# A helical minibinder against an archaeal PadR family regulator

## The starting interface

The starting design was a 93-residue, three-helix minibinder that lay with its second helix across a largely helical face of its target, an archaeal transcriptional regulator of the PadR family (possibly a single domain of the protein).

Target sequence: MSNSDRIGRVQEGLTPSDRISSYRGHLKMALLRCLMERDMHGLEMINRMEEITSGDWRPSPGSVYPQLQEFERKGLIRRVGTSGRPVNFTLTGKGKRTFKTLRERMNNYMVFIRWITGQ

Starting binder sequence: MSERARRRLRAEFERIVADYDRAFQRVIDLGLGSPEEWETLHYSVFLAYDFVVLAFEDPDATEADLERELAALERQRNIFRRVVERKERERRR

This is the structural model for those sequences.
């Protein structure tokens, strides 16, 4: 059996719509991860996610900006800088702690899933 | 948020998680694909789950906050379940 047969079966497992829905399920953590790297405005975060996924996913401003507003309301991020457009965001102390908790719990979950699936 | 609302939302959360756990167990029991195929979907459901947990843990979270996180979890569970059902059909064909 050739490598192309294995790769073909793996790639046939998810439709393009399935992959986009899967990426969208990661939007919240991906935005927080961007801001762990540095302060960014919304377009920079969109571009970063497109870059990281090698073009597979470019989240829309219509999904990103409402999520940033929700994070701001919850006190996870705040605006920085007052001149010009665009407005940069930065993580608050609560935002950094939230990301670190998510990262720790995701790591623990990945270990568990590898064990339960025999990986 | 009232204790009655909190109890209702926790019951809804537990129901969604139980349904997800059953679908995941079917993937394992029936061998419905490679770990690579399921990886991103597994983690998307787990992230949605963990945002619900954080909302329950946040003393400032409102009933609406919990409802939004539960809806997001249910959406990811529905996506996962539909992929499982499709793969079950494909395996028999």
């Amino acid at each position: 059996m050739s490598n192309s047969d294995r790769i073909g079966r793996v790639q046939e497992g998810l439709t393009p719509s399935d992959r986009i829905s899967s990426y969208r399920g990661h939007l919240k953590m991906a935005l927080l991860r961007c801001l762990m790297e540095r302060d960014m405005h919304g377009l920079e975060m969109i571009n970063r996610m497109e870059e990281i996924t090698s073009g597979d996913w470019r989240p829309s401003p219509g999904s990103v900006y409402p999520q940033l507003q929700e994070f701001e309301r919850k006190g996870l991020i705040r605006r920085v800088g007052t001149s010009g457009r665009p407005v940069n965001f930065t993580l608050t102390g609560k935002g950094k702690r939230t990301f670190k908790t998510l990262r720790e719990r995701m790591n623990n979950y990945m270990v568990f899933i590898r064990w339960i699936t025999g990986q | 948020m009232s204790e009655r609302a909190r109890r209702r939302l926790r019951a809804e959360f537990e129901r969604i998680v139980a349904d997800y756990d059953r679908a995941f167990q079917r993937v394992i029991d029936l061998g419905l694909g490679s770990p690579e195929e399921w990886e991103t979907l597994h983690y998307s459901v787990f992230l949605a789950y963990d945002f619900v947990v954080l909302a329950f843990e946040d003393p400032d979270a409102t009933e609406a906050d919990l409802e939004r996180e539960l809806a997001a979890l249910e959406r990811q569970r529905n996506i996962f379940r539909r992929v499982v059902e499709r793969k079950e059909r494909e395996r028999r064909r």

All structures and binding effects described here came from a prediction model, and none was measured in a laboratory.

Along helix 2, the binder's Tyr43, Phe46 and Leu47 gathered around target Met106, while its Asp50, Phe51 and Leu54 met target Leu102. The binder's Asp50 and Glu57 formed salt bridges with target Arg105. Helix 3 lay alongside, pairing charges with the target's Asp18, Lys28, Glu70, Arg73 and Lys74. Each mutant was built from the best design so far, called the working design, and compared with it.

## The two ends of helix 2

The mutant T40F with F51W was more likely to bind, by the model, and became the working design. The binder's Thr40 had rested on target Ser22; Phe40 also reached Val10, Tyr23 and His26, and kept the backbone hydrogen bond to His26. The binder's Phe51 had touched target Lys28 and Leu102, and the larger ring of Trp51 extended to Leu32, Phe71, Leu76 and Thr98, a mostly hydrophobic pocket.

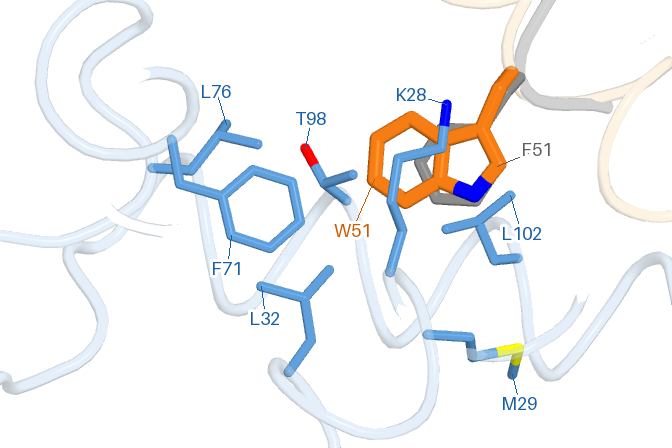
F51W among target Lys28, Leu32, Phe71, Leu76 and Leu102, with the old side chain gray, the new one orange and target residues blue. Dashes in these pictures mark polar contacts in a single prediction; the text follows the consensus of the predictions, so the two can differ.

Reverting one change, F40T, left predicted binding about level, and Phe40 stayed. Threonine gave up the packing against target Val10, Tyr23 and His26 at little apparent cost. Since this mutant differed from the start only by Trp51, the earlier gain could be traced to the tryptophan, probably because it filled its pocket more completely.

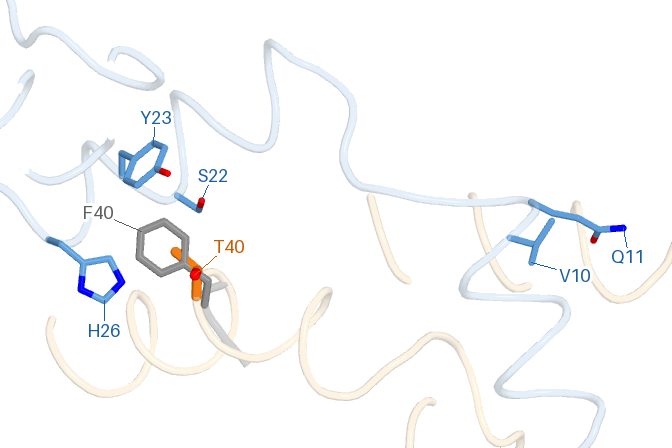
F40T beside target Val10, Ser22, Tyr23 and His26.

## Around target Leu102 and Arg105

L54K with E57Q brought a large predicted loss. The binder's Leu54 had lain against target Leu102, and its Glu57 had paired with Arg105. The model could not place the mutant with confidence, so its contacts were unknown. Removing an acid and adding a base near an arginine was plausibly unfavorable, but the changes could not be separated.

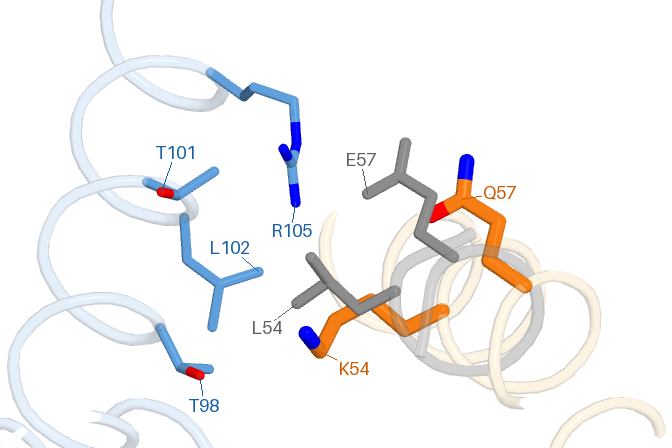
L54K and E57Q near target Leu102 and Arg105.

E36L with D50F made no appreciable predicted difference and was not kept. The binder's Glu36 had only grazed target Val10, and leucine found no stable partner. Phe50 exchanged the salt bridge to target Arg105 and the contact with Leu102 for packing on Arg105 and Met106, suggesting that the charge pair was replaceable.

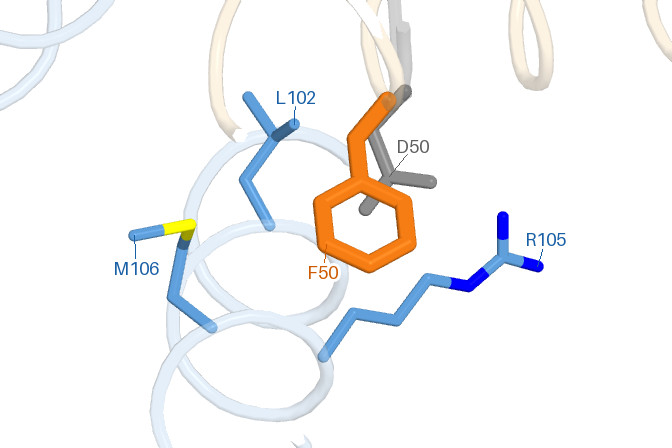
D50F beside target Leu102, Arg105 and Met106.

With L54Q alone, the binder was less likely to bind, by the model. Leucine had sat against target Leu102, whereas glutamine merely brushed Thr98, Leu102 and Arg105. A polar amide was probably a poor substitute for hydrocarbon against the target's leucine.

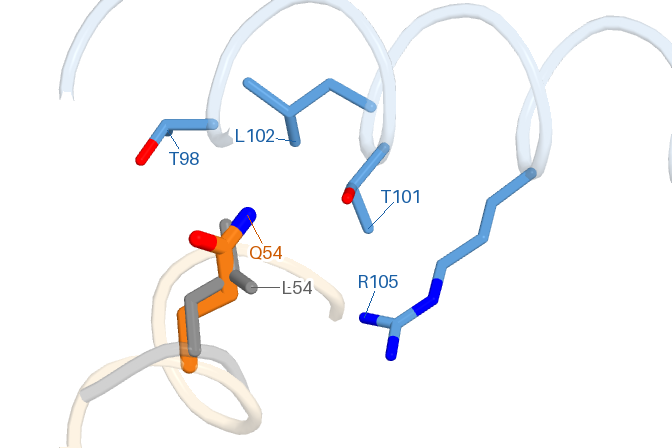
L54Q near target Thr98, Leu102 and Arg105.

## The rim near the target's N terminus

The prediction for E37G with E39N was essentially unchanged, so the working design stood. Binder position 37 made only glancing contact with either residue. Asn39 lost the glutamate's salt bridge to target Arg6 and its packing on Val10, while the binder's Lys87 gained a hydrogen bond to the backbone of target Gly13. Neither acid appeared essential.

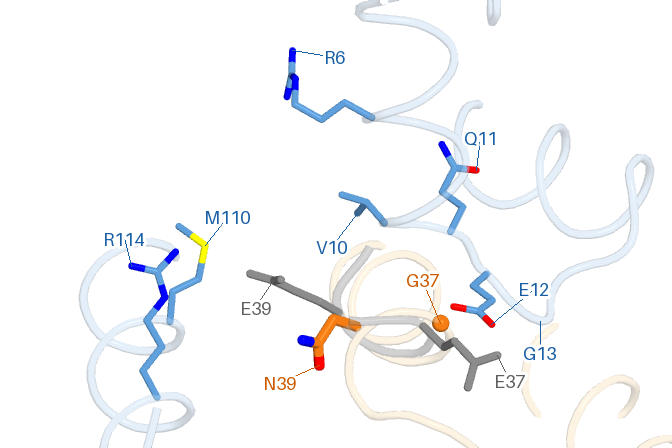
E37G and E39N near target Arg6, Val10, Glu12 and Gly13.

D50K with R86F left the binder much less likely to bind, by the model. Lys50 replaced the salt bridge to target Arg105 with a close approach of positive charges. Phe86 gave up the arginine's salt bridge to target Asp18 and lay on Glu12 and Gly13. Repulsion was a reasonable suspect, although both changes may have contributed.

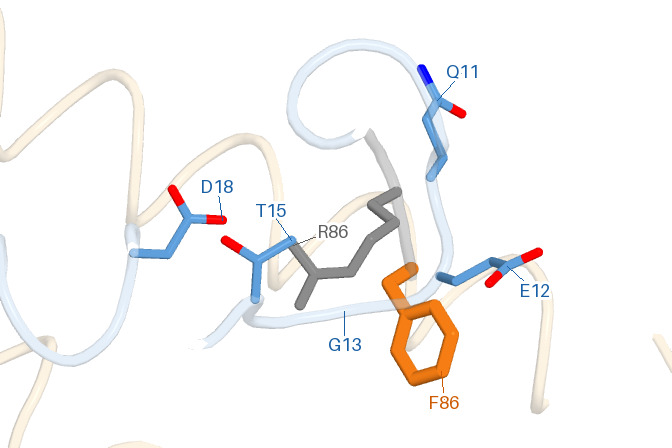
R86F near target Glu12, Gly13 and Asp18.

Pairing R86F with E37M gave a predicted loss. Met37, like the glutamate before it, only skimmed the target around Val10. Phe86 again lacked the bridge to target Asp18 and this time scarcely reached Gly13. The loss was smaller than with D50K, consistent with an added penalty from Lys50, but R86F was never tested alone.

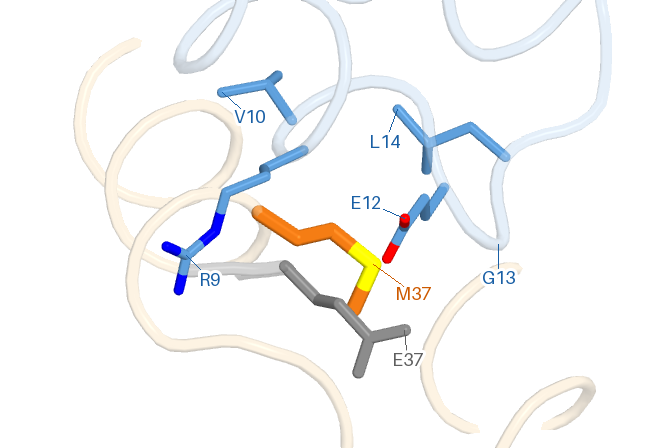
E37M near target Arg9, Val10, Glu12 and Leu14.

E36D with R86H was neutral in the model and was set aside. Asp36 lost the faint contact with target Val10, and His86 only grazed Gly13. The salt bridge to target Asp18 vanished here too, so its absence alone could not explain the losses with Phe86. This rim may simply have tolerated a polar ring better than a hydrophobic one.

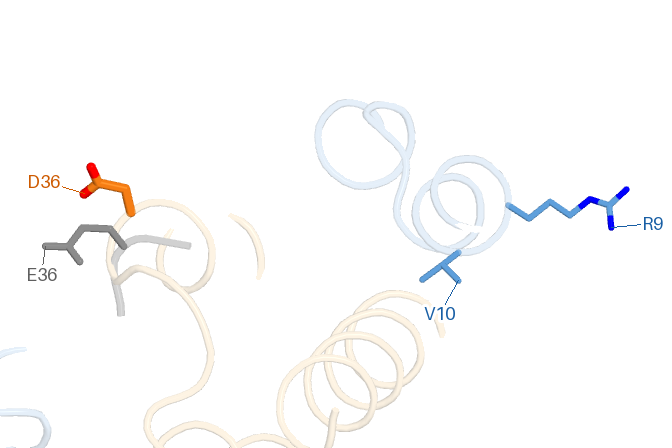
E36D near target Arg9 and Val10.

## The face of helix 2 toward target Tyr109

Y43A with I79V produced a predicted gain and became the working design. The binder's Tyr43 had contacted target Met106, Tyr109 and Met110; alanine kept only Met106. Val79 rested on target Ser21 as isoleucine had. Elsewhere, the binder's Glu39 gained packing on target Met110 and its Arg75 on Arg24, while its His42 lost a hydrogen bond to Tyr109. Smaller side chains may have let the helices seat better, though neither change was isolated.

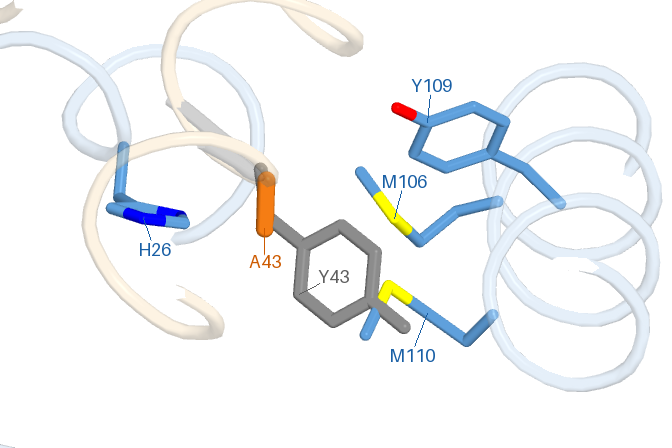
Y43A beside target His26, Met106, Tyr109 and Met110.

F46H gave neither a predicted gain nor a loss, and phenylalanine was retained. Histidine still lay against target Met106 and Tyr109 but no longer against Arg105. A smaller, more polar ring seemed sufficient here.

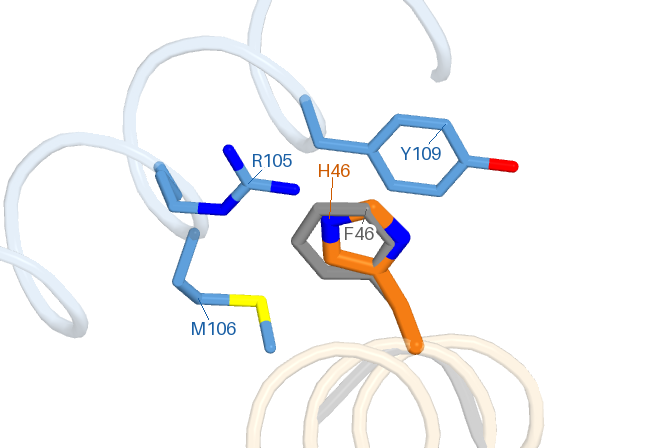
F46H beside target Arg105, Met106 and Tyr109.

The mutant L54V with R75Q was about as likely to bind, by the model, and was not adopted. Valine preserved the contact with target Leu102 that glutamine had weakened, fitting a preference for an aliphatic side chain. Gln75 lost both the packing and the like-charge encounter with target Arg24, effects that may have offset each other.

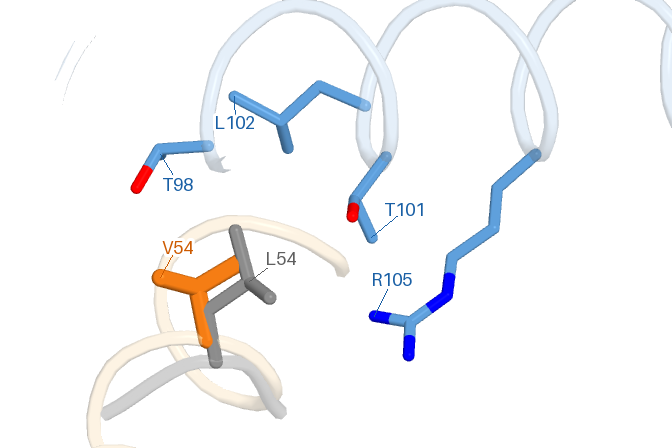
L54V near target Thr98, Leu102 and Arg105.

H42A yielded a predicted gain and was carried forward. The histidine had only brushed target Tyr109 and Ile113, whereas alanine settled against Tyr109. The binder's Tyr20 gained a hydrogen bond to that same tyrosine, its Glu39 packed on target Arg114, and its Phe40 reached Arg19. Removing a bulky, poorly engaged ring apparently allowed a closer fit, and alanine also favors a helix.

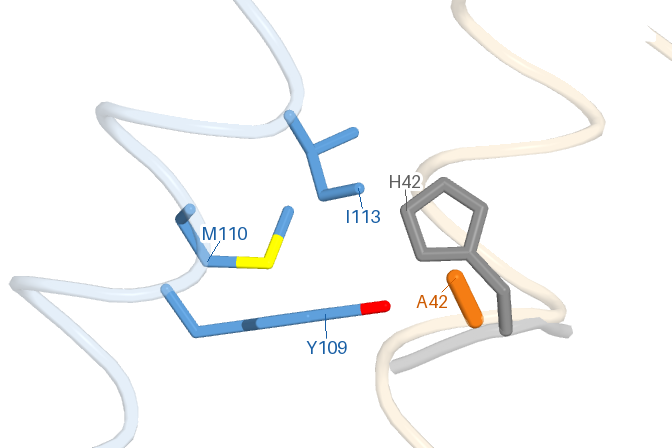
H42A beside target Tyr109, Met110 and Ile113.

## Around target Ser22

S44D caused a large predicted loss. The binder's serine had packed against target Ser22 and hydrogen-bonded to it. Aspartate kept these interactions and added both kinds with His26, so the contacts alone did not explain the result. One possibility was that enclosing a carboxylate cost more in lost hydration than the new bond repaid.

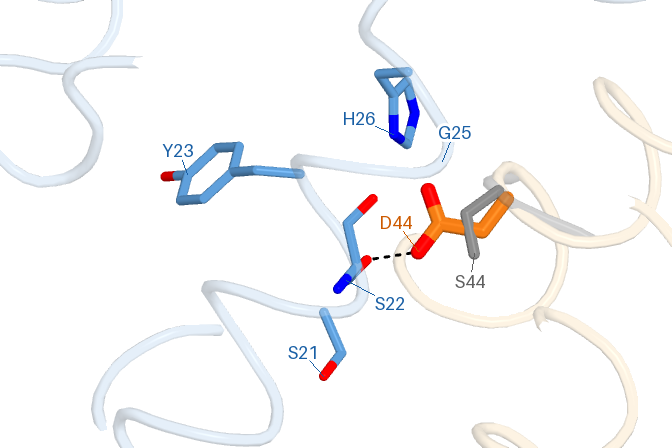
S44D among target Ser21, Ser22, Gly25 and His26.

With F40S and D65W, the binder was far less likely to bind, by the model. Phe40 had by now spread over target Val10, Leu14, Arg19, Ser22 and Tyr23; serine offered only hydrogen bonds to Ser22 and His26. Trp65 lay on target Lys74, giving up the aspartate's bridge to Arg73 and its repulsion with Glu70. The binder's Glu36 and Glu39 also lost bridges to target Arg9 and Arg6. Because Thr40 had been tolerated earlier, the missing ring could not safely take all the blame.

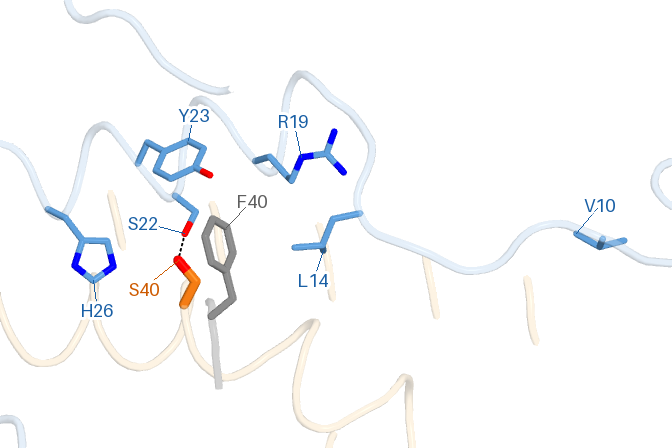
F40S near target Val10, Leu14, Arg19, Ser22, Tyr23 and His26.

## Along the length of helix 2

A predicted loss followed P35S with L54F. Ser35 traded the proline's packing on target Gln119 for a hydrogen bond to Thr117. Phe54 kept target Leu102 and added Thr98 and Thr101, yet the broader contact brought no net benefit. The ring may have been too bulky, or the proline may have helped shape the start of the helix.

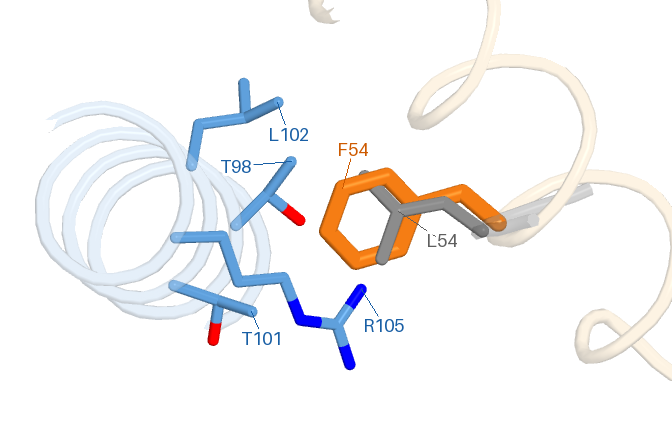
L54F beside target Thr98, Thr101 and Leu102.

F40A with D50Q was less likely to bind, by the model. Ala40 shed the ring's packing and made only a backbone hydrogen bond to target Ser22. Gln50 still packed on target Leu102 and Arg105, with a hydrogen bond replacing the salt bridge. The binder's Tyr20 also lost its bond to target Tyr109, and its Glu36 lost hold of Arg9.

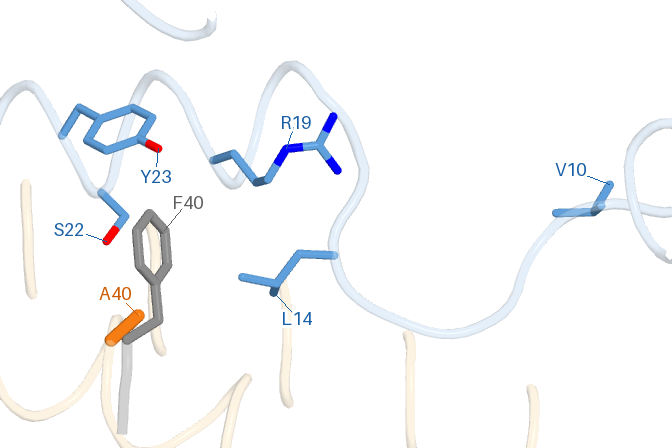
F40A near target Val10, Leu14, Arg19, Ser22 and Tyr23.

D50N alone left the prediction about the same and was not kept. Asparagine hydrogen-bonded to target Arg105, without the aspartate's packing or salt bridge. A neutral amide was thus acceptable at this position, which pointed toward Ala40 as the likelier cause of the preceding loss without proving it.

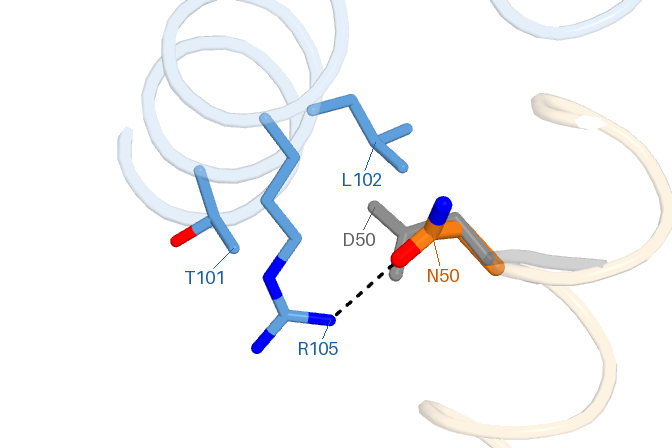
D50N near target Thr101, Leu102 and Arg105.

## What the target wants from a binder

The best design overall carried T40F, H42A, Y43A, F51W and I79V. By the model, it was far more likely to bind than the starting design, and its interface was predicted with confidence.

Final binder sequence: MSERARRRLRAEFERIVADYDRAFQRVIDLGLGSPEEWEFLAASVFLAYDWVVLAFEDPDATEADLERELAALERQRNVFRRVVERKERERRR

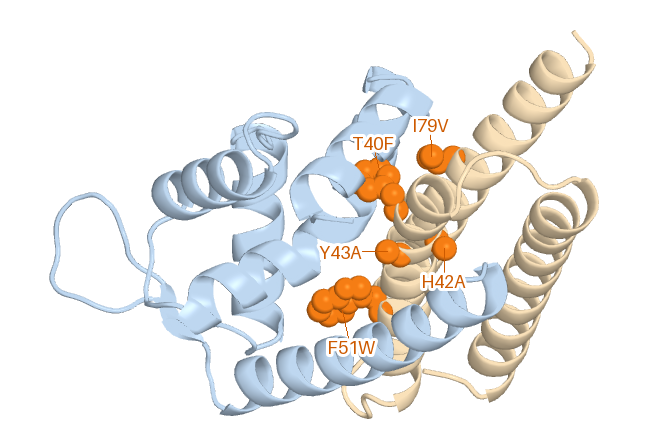
The final complex, with the target pale blue, the binder pale orange and the side chains that differ from the start as orange spheres.

The predictions favored an interface carried by helix 2, with bulk in selected places. Tryptophan at binder position 51 suited the pocket formed by target Leu32, Phe71, Leu76 and Leu102. An aliphatic residue, leucine or valine, suited position 54. Facing target Met106, Tyr109 and Met110, small residues were favored: alanine at 42 and, on evidence shared with Val79, at 43. Position 46 accepted phenylalanine or histidine, and serine was the safer choice at 44. Phenylalanine was a sound choice at 40, where threonine had sufficed early on but serine and alanine appeared only in mutants with predicted losses.

Individual salt bridges often mattered less. Binder position 50 accepted aspartate, asparagine or phenylalanine, and rim positions 36, 37 and 39 tolerated some substitutions. The predictions argued most directly against aspartate at 44 and glutamine at 54. On the evidence of paired changes, they also discouraged lysine at 50 or 54, near target Arg105, and phenylalanine at 54 or 86.